Redesigning an antibody Fv against a YCII-related domain

The most distinctive residue of this site is an aspartate on a beta strand, presenting its negative charge near a glycine-rich loop and a helix. It belongs to a YCII-related domain-containing protein from the Terrabacteria group, and the sequence here may be just one domain.

Target: MRYMLTFYAIEDEWMALPQSEREAGVADIGKWFAEHAGSGRIVEGHRLARGTKTVRLGRVRKKDLPMVSDGPFIEAKESVGSYAVVDVKDEDEAIAIAKRWPGGGAVEVRPVAD

Starting Fv: VH: QVQLVQSGAEVKKPGASVKVSCKASGYTFDDYAIHWVRQAPGQGLEYMGWIKYSRDRANYAQKFQGRVTMTRDTSISTVYMEVRRLRSDDTAVYYCATIGEEPDVWGQGTLVTVSS VL: DIVMTQSPSSLSASVGDRVTITCRASQNDWGNLHWYQHEPGKAPKLLIYAGNNLQGGVTSRFSGSGSGTDFTLTISTLQPEDFATYYCLQIHYKPSTFGGGTKVDIK

Modelled complex:
């Protein structure tokens, strides 16, 4: 079964760490990816750069004009820093590997629709 | 401890197929993948793909998609890698492995020779 | 595919030398990869995993460093058993890819 893991972080908390601790945190994230890639759980996953834009499309199945704005759709302290699509046995396994994410913040675990 | 034991060397003609077995023994890890890697004479290591040991899932490097099939028989703790439509440049030693921090275990290798 | 470029492709060295091998990834892969030692007729042996972690049972003469796209394997004091070919491997992005290898020969 496939799940999307969305890794939320608070950028201010990361930037408050000394640079050596930020580098160690990135290395720990890499180790998490290496472990689960080795076991064949990673379908894909990437670190995301800054520079979010939002395209508002309006109502479903209507021809409303699209609008583009800077920043995420919902303003919050938390932002998406990374994602992974994982292929695991069940939701319990998806949650178990998410619990070991070393980047802090929060992880959303969401099934991929068939 | 996991050990990986591969089938013996094979000699094939161009156009034939070869199926290499890789048997896991010792204590098993239900969620690991078996990776396949080859080395042609005078060449480096070439990654081929993986198959999940405990589930029917496989992934192939693009070069091998459509020619290589990986299968498993968990009742005998064995995975198989088949190469179809063999060419002379498929001559290589083929390895199965668990890749990563724990366990990282490699089979002994299987020489496949393709000659006319 | 992620291209892993190793350098040098070969080198000659004496017992006791310090040896440095580099690997460059064509894309950032979270700053980690594996290093393998390979002798003809034997299976590859993992030395360093996830960039800089020494595999259990591997001598501390081996060390890994680097991040982003640039990685280094170092052999602090070359021993007779270290004459082999060394490969970097990334497994983060599909498909996994090896570097081209670095052959370390007796001078």
């Amino acid at each position: 079964m496939r799940y999307m893991l969305t890794f939320y972080a608070i950028e201010d908390e990361w930037m408050a760490l000394p640079q050596s601790e930020r580098e160690a945190g990135v290395a720990d994230i890499g180790k998490w990816f290496a472990e689960h890639a080795g076991s064949g759980r990673i379908v894909e996953g990437h670190r995301l750069a800054r520079g979010t834009k939002t395209v508002r499309l309006g109502r479903v199945r209507k021809k409303d004009l699209p609008m583009v704005s800077d920043g995420p759709f919902i303003e919050a302290k938390e932002s998406v820093g990374s994602y992974a699509v994982v292929d695991v046995k069940d939701e319990d396994e998806a949650i178990a590997i998410a619990k070991r994410w070393p980047g802090g913040g929060a992880v959303e675990v969401r099934p991929v629709a068939d | 401890q996991v050990q990986l034991v591969q089938s013996g060397a094979e000699v094939k003609k161009p156009g034939a197929s070869v199926k290499v077995s890789c048997k896991a023994s010792g204590y098993t890890f239900d969620d690991y993948a078996i990776h396949w890697v080859r080395q042609a004479p005078g060449q480096g290591l070439e990654y081929m793909g993986w198959i999940k040991y405990s589930r029917d899932r496989a992934n192939y490097a693009q070069k091998f998609q459509g020619r290589v099939t990986m299968t498993r028989d968990t009742s005998i703790s064995t995975v198989y890698m088949e190469v179809r439509r063999l060419r002379s440049d498929d001559t290589a030693v083929y390895y199965c492995a668990t890749i990563g921090e724990e366990p990282d275990v490699w089979g002994q290798g299987t020489l496949v020779t393709v000659s006319s | 595919d992620i291209v892993m470029t190793q350098s040098p492709s070969s080198l000659s060295a004496s017992v006791g030398d310090r040896v440095t091998i580099t690997c460059r990834a064509s894309q950032n892969d979270w700053g980690n990869l594996h290093w393998y030692q390979h002798e003809p007729g034997k299976a590859p042996k993992l030395l360093i995993y996830a960039g800089n972690n020494l595999q259990g049972g591997v001598t501390s003469r081996f060390s890994g460093s680097g991040s982003g796209t640039d990685f280094t394997l170092t052999i602090s004091t070359l021993q007779p058993e270290d004459f082999a070919t060394y490969y970097c491997l990334q497994i983060h992005y599909k498909p996994s890819t090896f570097g081209g290898g670095t052959k370390v020969d007796i001078k």

All structures and shifts in binding come from a computer model that predicts and rates interfaces, with nothing measured. Numbering runs sequentially along each chain, not by an antibody scheme, and binder residues are marked heavy or light. In each round a script makes changes to the template, the best design so far.

At the start, the heavy chain covers the target loop from Gly38 to Arg41 and reaches that aspartate, Asp87. The light chain lies across the helix around target Phe33 and the strand around target His46.

1. Light His34Tyr, Asn53Phe and Ile91Asn together score far below the template. Light Ile91 in CDR-L3 rests against target Ala37, while light His34 and Asn53 only graze target Ala34 and Lys31. The variant cannot be placed reliably, so crowding by larger rings and the loss of a nonpolar contact are only possible causes.

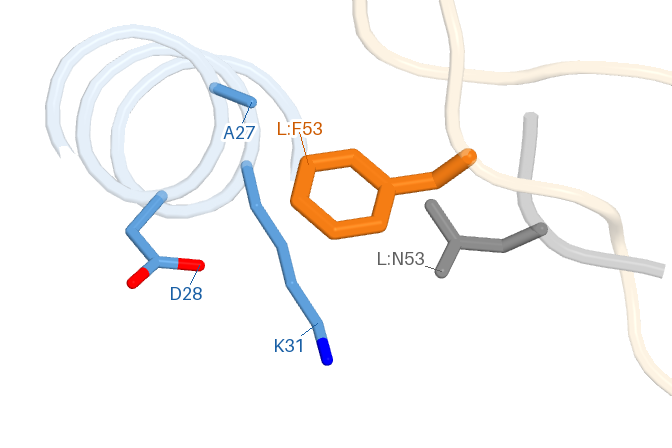
Light Asn53Phe is shown with the old side chain gray, the new one orange, and target Ala27, Asp28 and Lys31 blue. Here and below, any dashes link polar atoms that lie close in one sampled model; only those that persist from model to model count as bonds in the text.

2. Heavy Tyr53Leu and Arg55Ser with light Ile91Val give a much poorer predicted binder. In the template, heavy Arg55 in CDR-H2 forms a salt bridge with target Asp87 and hydrogen-bonds to its backbone, whereas heavy Tyr53 has no lasting contact. Serine cannot replace that charge, a plausible cost, although there is no trustworthy new complex to inspect.

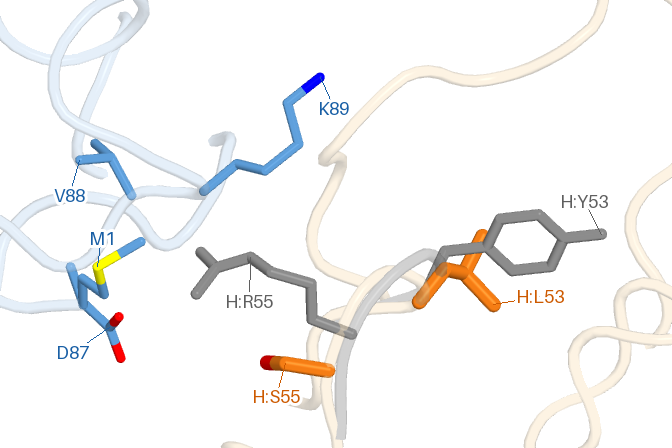
Heavy Arg55Ser and Tyr53Leu are overlaid on the earlier pose near target Asp87, Val88 and Lys89.

3. Light Trp30Phe and Ile91Val are predicted to impair binding severely. Light Trp30 in CDR-L1 spans helix and strands, touching target Ile29, Phe33, His46, Arg47 and Ser82. Both changes keep a hydrophobic side chain while shrinking it. The variant's placement is uncertain, and the contacts do not explain so large a drop.

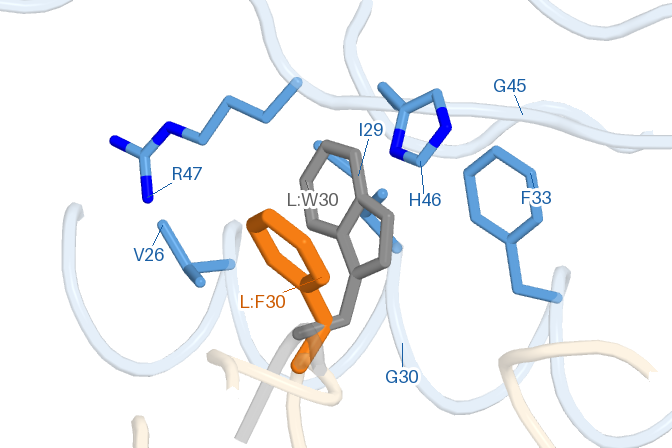
Light Trp30Phe is overlaid on the earlier pose among target Ile29, Phe33, His46 and Arg47.

4. With heavy Asp31Leu and light Tyr93His, the design scores far below the template. Heavy Asp31 in CDR-H1 pairs with target Arg41, and light Tyr93 leans on target His46. No dependable pose emerges. Leucine would relieve repulsion from nearby target Glu93, but forfeiting the salt bridge may matter more.

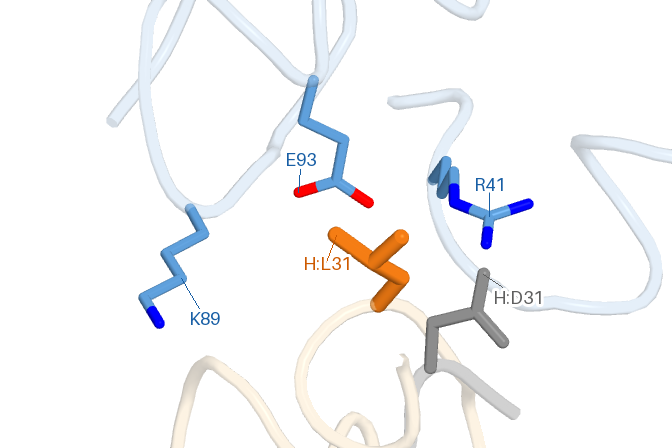
Heavy Asp31Leu appears beside target Arg41, Lys89 and Glu93.

5. Light Asn32Arg, Tyr49Arg and Tyr93Asn make a far poorer predicted binder. Light Asn32 and the framework residue Tyr49 lie against the helix at target Gly30 and Lys31. Long cations beside that lysine could clash or repel, and light position 93 loses its ring, but the model settles on no clear arrangement.

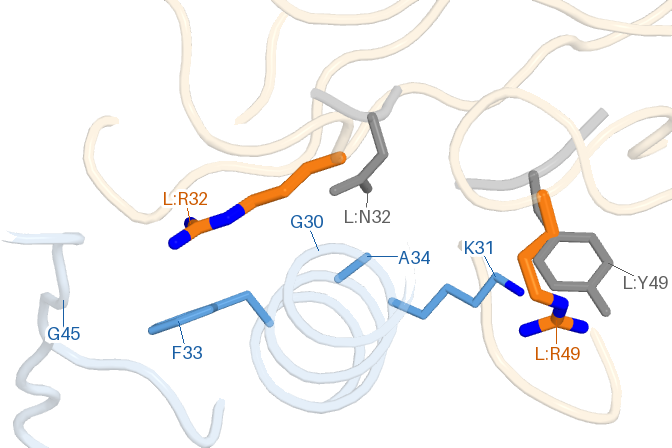
Light Asn32Arg and Tyr49Arg are drawn with target Gly30, Lys31 and Phe33.

6. Heavy Lys52Arg with light Trp30Phe and Asn32Thr scores far above the template. Heavy Arg52 exchanges the lysine's hydrogen bond to the target Ser39 backbone for bonds to the backbones of Gly40 and Asp87, and adds a salt bridge to Asp87. Its broad guanidinium probably suits this gap between loop and strand, although heavy Arg55 loses its own backbone bond there. Light Phe30 trades target Ser82 for Gly45, and light Thr32 stays on target Gly30. The credit cannot be divided, and all three changes enter the template.

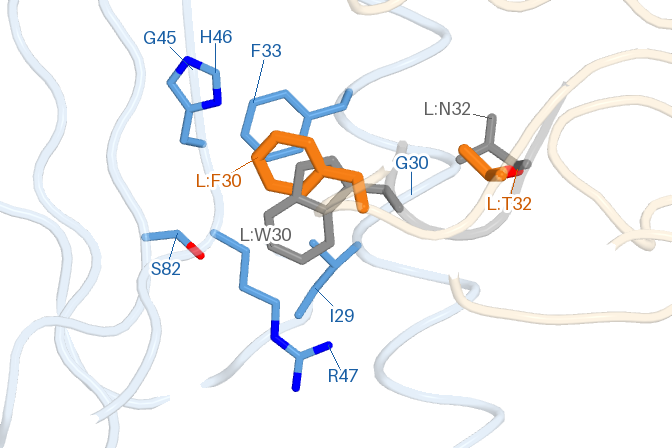
Light Trp30Phe and Asn32Thr appear with target Ile29, Gly30, Phe33 and Gly45.

7. Heavy Arg55Asn and Glu101Asn with light Asp29Val are predicted to impair binding. Heavy position 55 gives up its salt bridge to target Asp87. Valine cannot make the hydrogen bonds that light Asp29 offers to target His46 and the Arg47 backbone. These polar losses seem likelier causes than heavy position 101 in CDR-H3, which has no stable contact before or after.

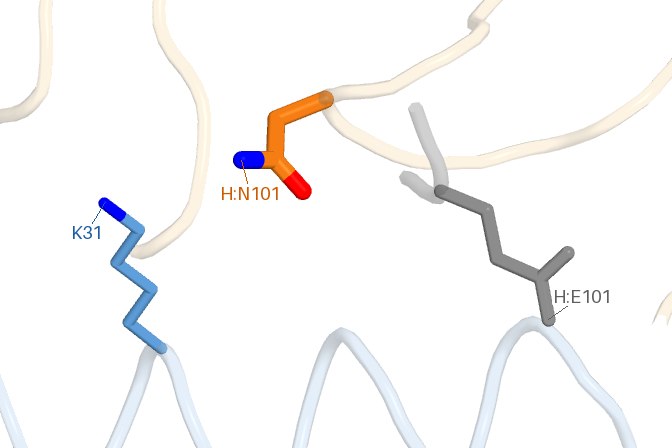
Heavy Glu101Asn is shown near target Lys31, with the old binder overlaid on the new pose.

8. Light Tyr93Ser and Lys94Asp yield a much poorer predicted binder. Serine loses the ring's contact with target His46, and aspartate merely brushes target Ile42, whose backbone accepts a hydrogen bond from the lysine. CDR-L3 apparently loosens its hold, and a new bond from light Tyr49 to target Lys31 does not compensate.

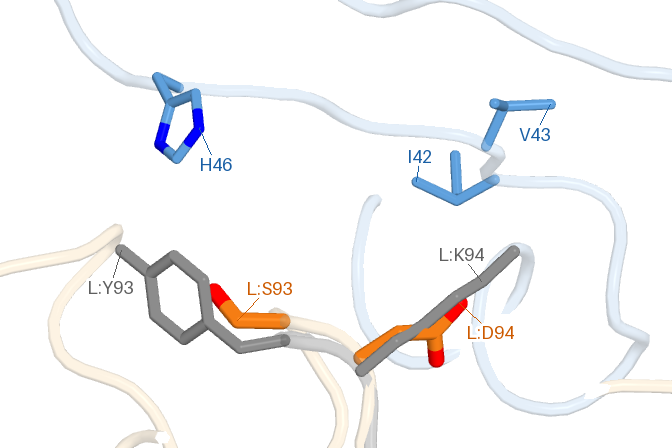
Light Lys94Asp and Tyr93Ser are drawn beside target Ile42, Val43 and His46.

9. Combining heavy Ile99Leu with light Asp29Arg and Ala50Lys is predicted to impair binding sharply. Heavy Ile99 only skims target Gly38, so suspicion falls on the charges. One cation replaces the aspartate beside target Arg47, and another replaces the alanine against target Lys31. Without a reliable pose, repulsion remains an inference.

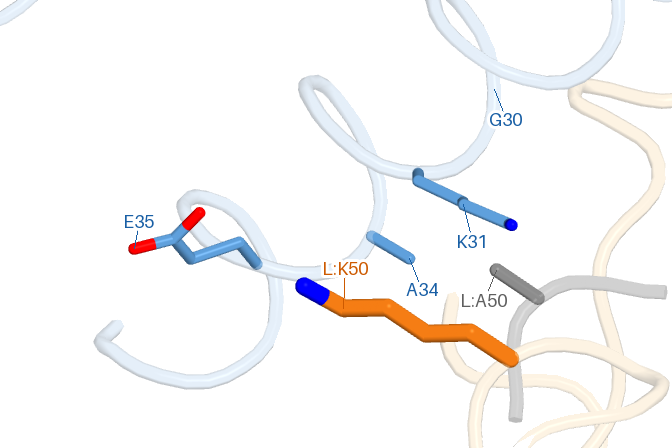
Light Ala50Lys appears with target Gly30, Lys31, Ala34 and Glu35.

10. Heavy Arg52Ile and Arg57Lys with light Phe30Gly score far below the template. Both arginines pair with target Asp87 in the template; lysine keeps the charge, but isoleucine offers neither charge nor side-chain hydrogen bonds. Glycine removes the ring lying between target Phe33 and His46. Both chains probably lose support, though the resulting geometry is unresolved.

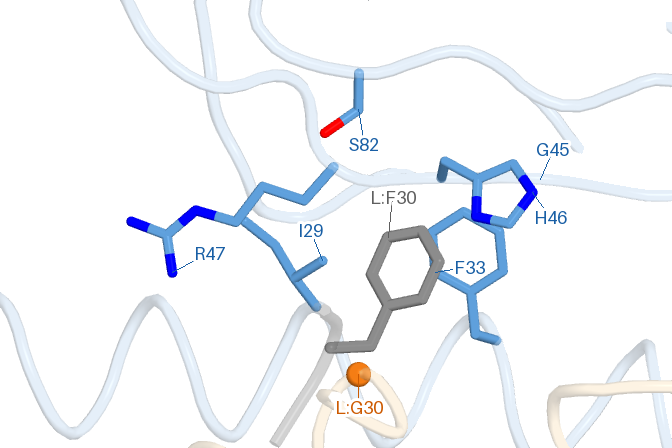
Light Phe30Gly is overlaid on the earlier pose among target Ile29, Phe33, His46 and Arg47.

11. The variant carrying heavy Asp31Asn and His35Leu is a far poorer predicted binder. Asparagine lacks the charge that pairs with target Arg41, and leucine cannot reproduce the histidine's hydrogen bond to the target Gly38 backbone. Either could weaken CDR-H1 on the loop, but no convincing complex is predicted.

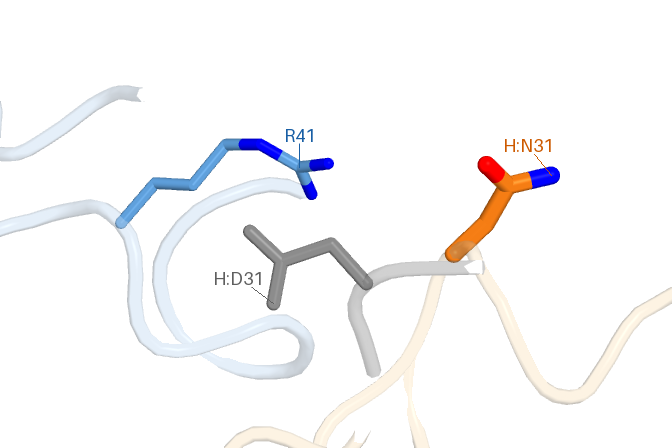
Heavy Asp31Asn is shown beside target Arg41.

12. Heavy Glu101Asn with light Asn52Arg and Ile91Val is predicted to improve binding. Light Arg52 in CDR-L2 reaches target Ala27, which the asparagine does not. Light Val91 keeps target Ala34 but leaves Ala37, and heavy Asn101 remains out of steady contact. The extra reach may help, though no change is isolated. All three are carried forward, including two seen earlier in losing combinations.

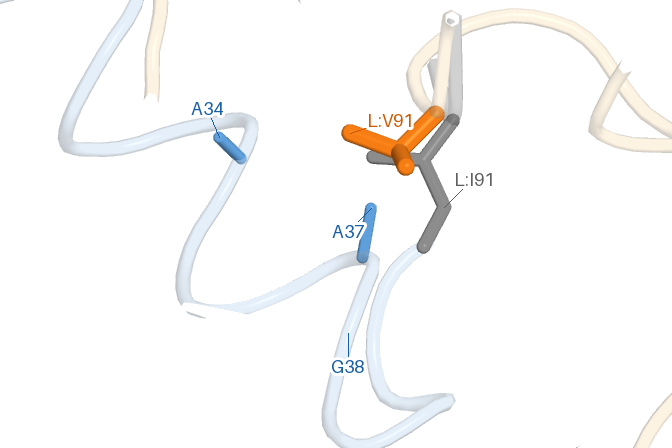
Light Ile91Val appears with target Ala34, Ala37 and Gly38.

13. Light Leu33Val and Pro95Ala give a better predicted binder. Neither position holds a target contact before or after, so the effect is presumably indirect, perhaps through loop shape. Light Phe30 gains packing against target Gly45 and Trp101, and heavy Arg57 bonds to the target Gly40 backbone. Light His92 and Lys94 meanwhile lose bonds to the target backbone, so contacts explain the gain only partly. Both changes join the template.

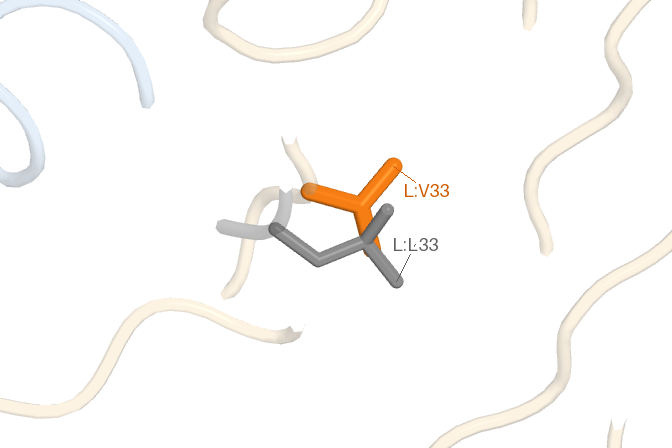
Light Leu33Val is shown with no target residue close enough to draw.

14. Heavy Asp31Ile and Trp50Tyr score below the template. Tyrosine still covers target Gly40 as the tryptophan does, but isoleucine loses the salt bridge, hydrogen bond and packing with target Arg41. That looks like the main cost, although heavy Arg55 also loses a bond to the target Val88 backbone.

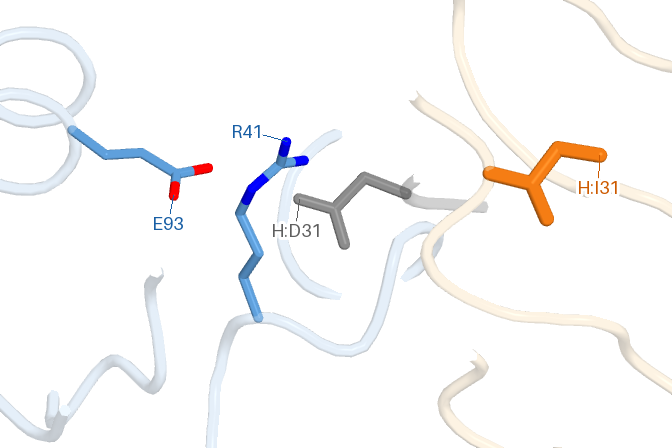
Heavy Asp31Ile is drawn with target Arg41 and Glu93.

15. Heavy Asp31Asn with light Asp29Val and Tyr93Ser is predicted to impair binding greatly. Heavy Asn31 keeps its backbone bond to target Arg41 but not the salt bridge. Light Val29 lets go of target His46 and Arg47. Light Tyr93 by now lies across target Phe33, Ile42, Val43 and Glu44, a surface serine scarcely reaches. These separate losses probably add up.

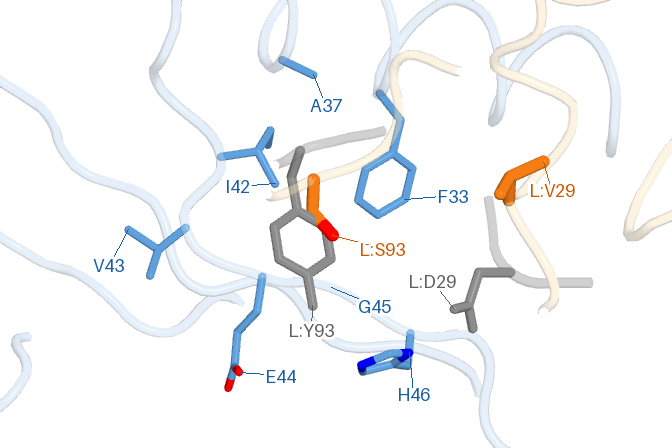
Light Tyr93Ser and Asp29Val appear with target Phe33, Ile42, Val43, Glu44 and His46.

16. Heavy His35Arg with light Phe30Tyr and Asn53Leu makes a much poorer predicted binder. Heavy Arg35 adds a bond to the target Ala37 backbone, and light Leu53 stays on target Lys31. However, light Tyr30 loses target Gly45, His46, Ser82 and Trp101, while light Val91 and Tyr93 slip off target Phe33. The added hydroxyl or the longer arginine may disturb the light chain's fit.

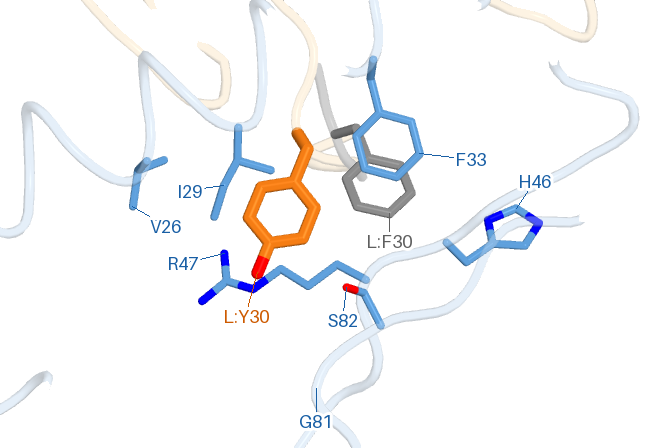
Light Phe30Tyr is shown among target Ile29, Phe33, His46, Arg47 and Ser82.

17. With heavy Arg55Ser and light Thr32Asn, the design scores below the template. Serine abandons target Asp87 and Val88. Light Asn32 gains bonds to the backbones of target Ala27 and Gly30, and light Arg52 finds a salt bridge with target Asp28, but light Asp29 loses target His46 and Arg47. Gains on the helix apparently do not repay losses on the strands.

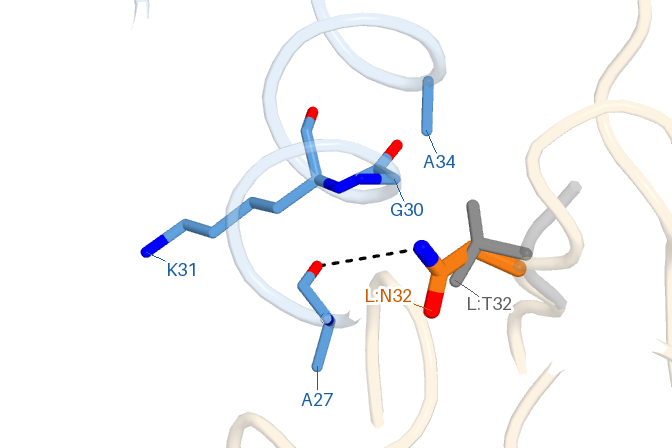
Light Thr32Asn is drawn with target Ala27, Gly30, Lys31 and Ala34.

The best design is the template from round 13, a far better predicted binder than the start, with a confidently modelled interface. It carries heavy Lys52Arg and Glu101Asn, and light Trp30Phe, Asn32Thr, Leu33Val, Asn52Arg, Ile91Val and Pro95Ala.

Final Fv: VH: QVQLVQSGAEVKKPGASVKVSCKASGYTFDDYAIHWVRQAPGQGLEYMGWIRYSRDRANYAQKFQGRVTMTRDTSISTVYMEVRRLRSDDTAVYYCATIGNEPDVWGQGTLVTVSS VL: DIVMTQSPSSLSASVGDRVTITCRASQNDFGTVHWYQHEPGKAPKLLIYAGRNLQGGVTSRFSGSGSGTDFTLTISTLQPEDFATYYCLQVHYKASTFGGGTKVDIK

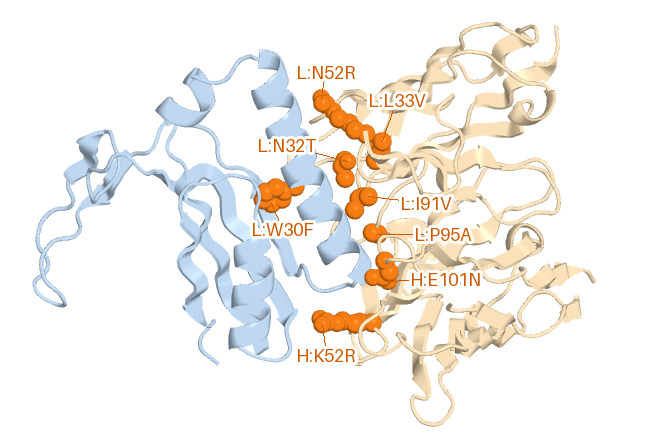
The whole final complex shows the target pale blue, the binder pale orange, and side chains that differ from the start as orange spheres.

Every round combines changes, so preferences at single positions are inferences. On the heavy chain, the predictions favor arginines at 52, 55 and 57, which surround target Asp87 and donate hydrogen bonds to nearby backbone. They also favor aspartate at heavy 31 opposite target Arg41, and histidine at heavy 35 against target Gly38.

On the light chain, they favor aromatic packing around target Phe33, supplied by phenylalanine at light 30 and tyrosine at light 93. Aspartate at light 29 provides hydrogen bonds to target His46 and Arg47. Compact side chains at light 32 and 91 fit the helix in the final context, with arginine at light 52 reaching farther along it.

The predictions disfavor removing those charge pairs, replacing the aromatic rings with small side chains, and adding cations at light 29, 49 or 50 beside target Arg47 or Lys31. They also disfavor new hydrogen bonds that come at the expense of the packing around target Phe33 or the contacts along the strands.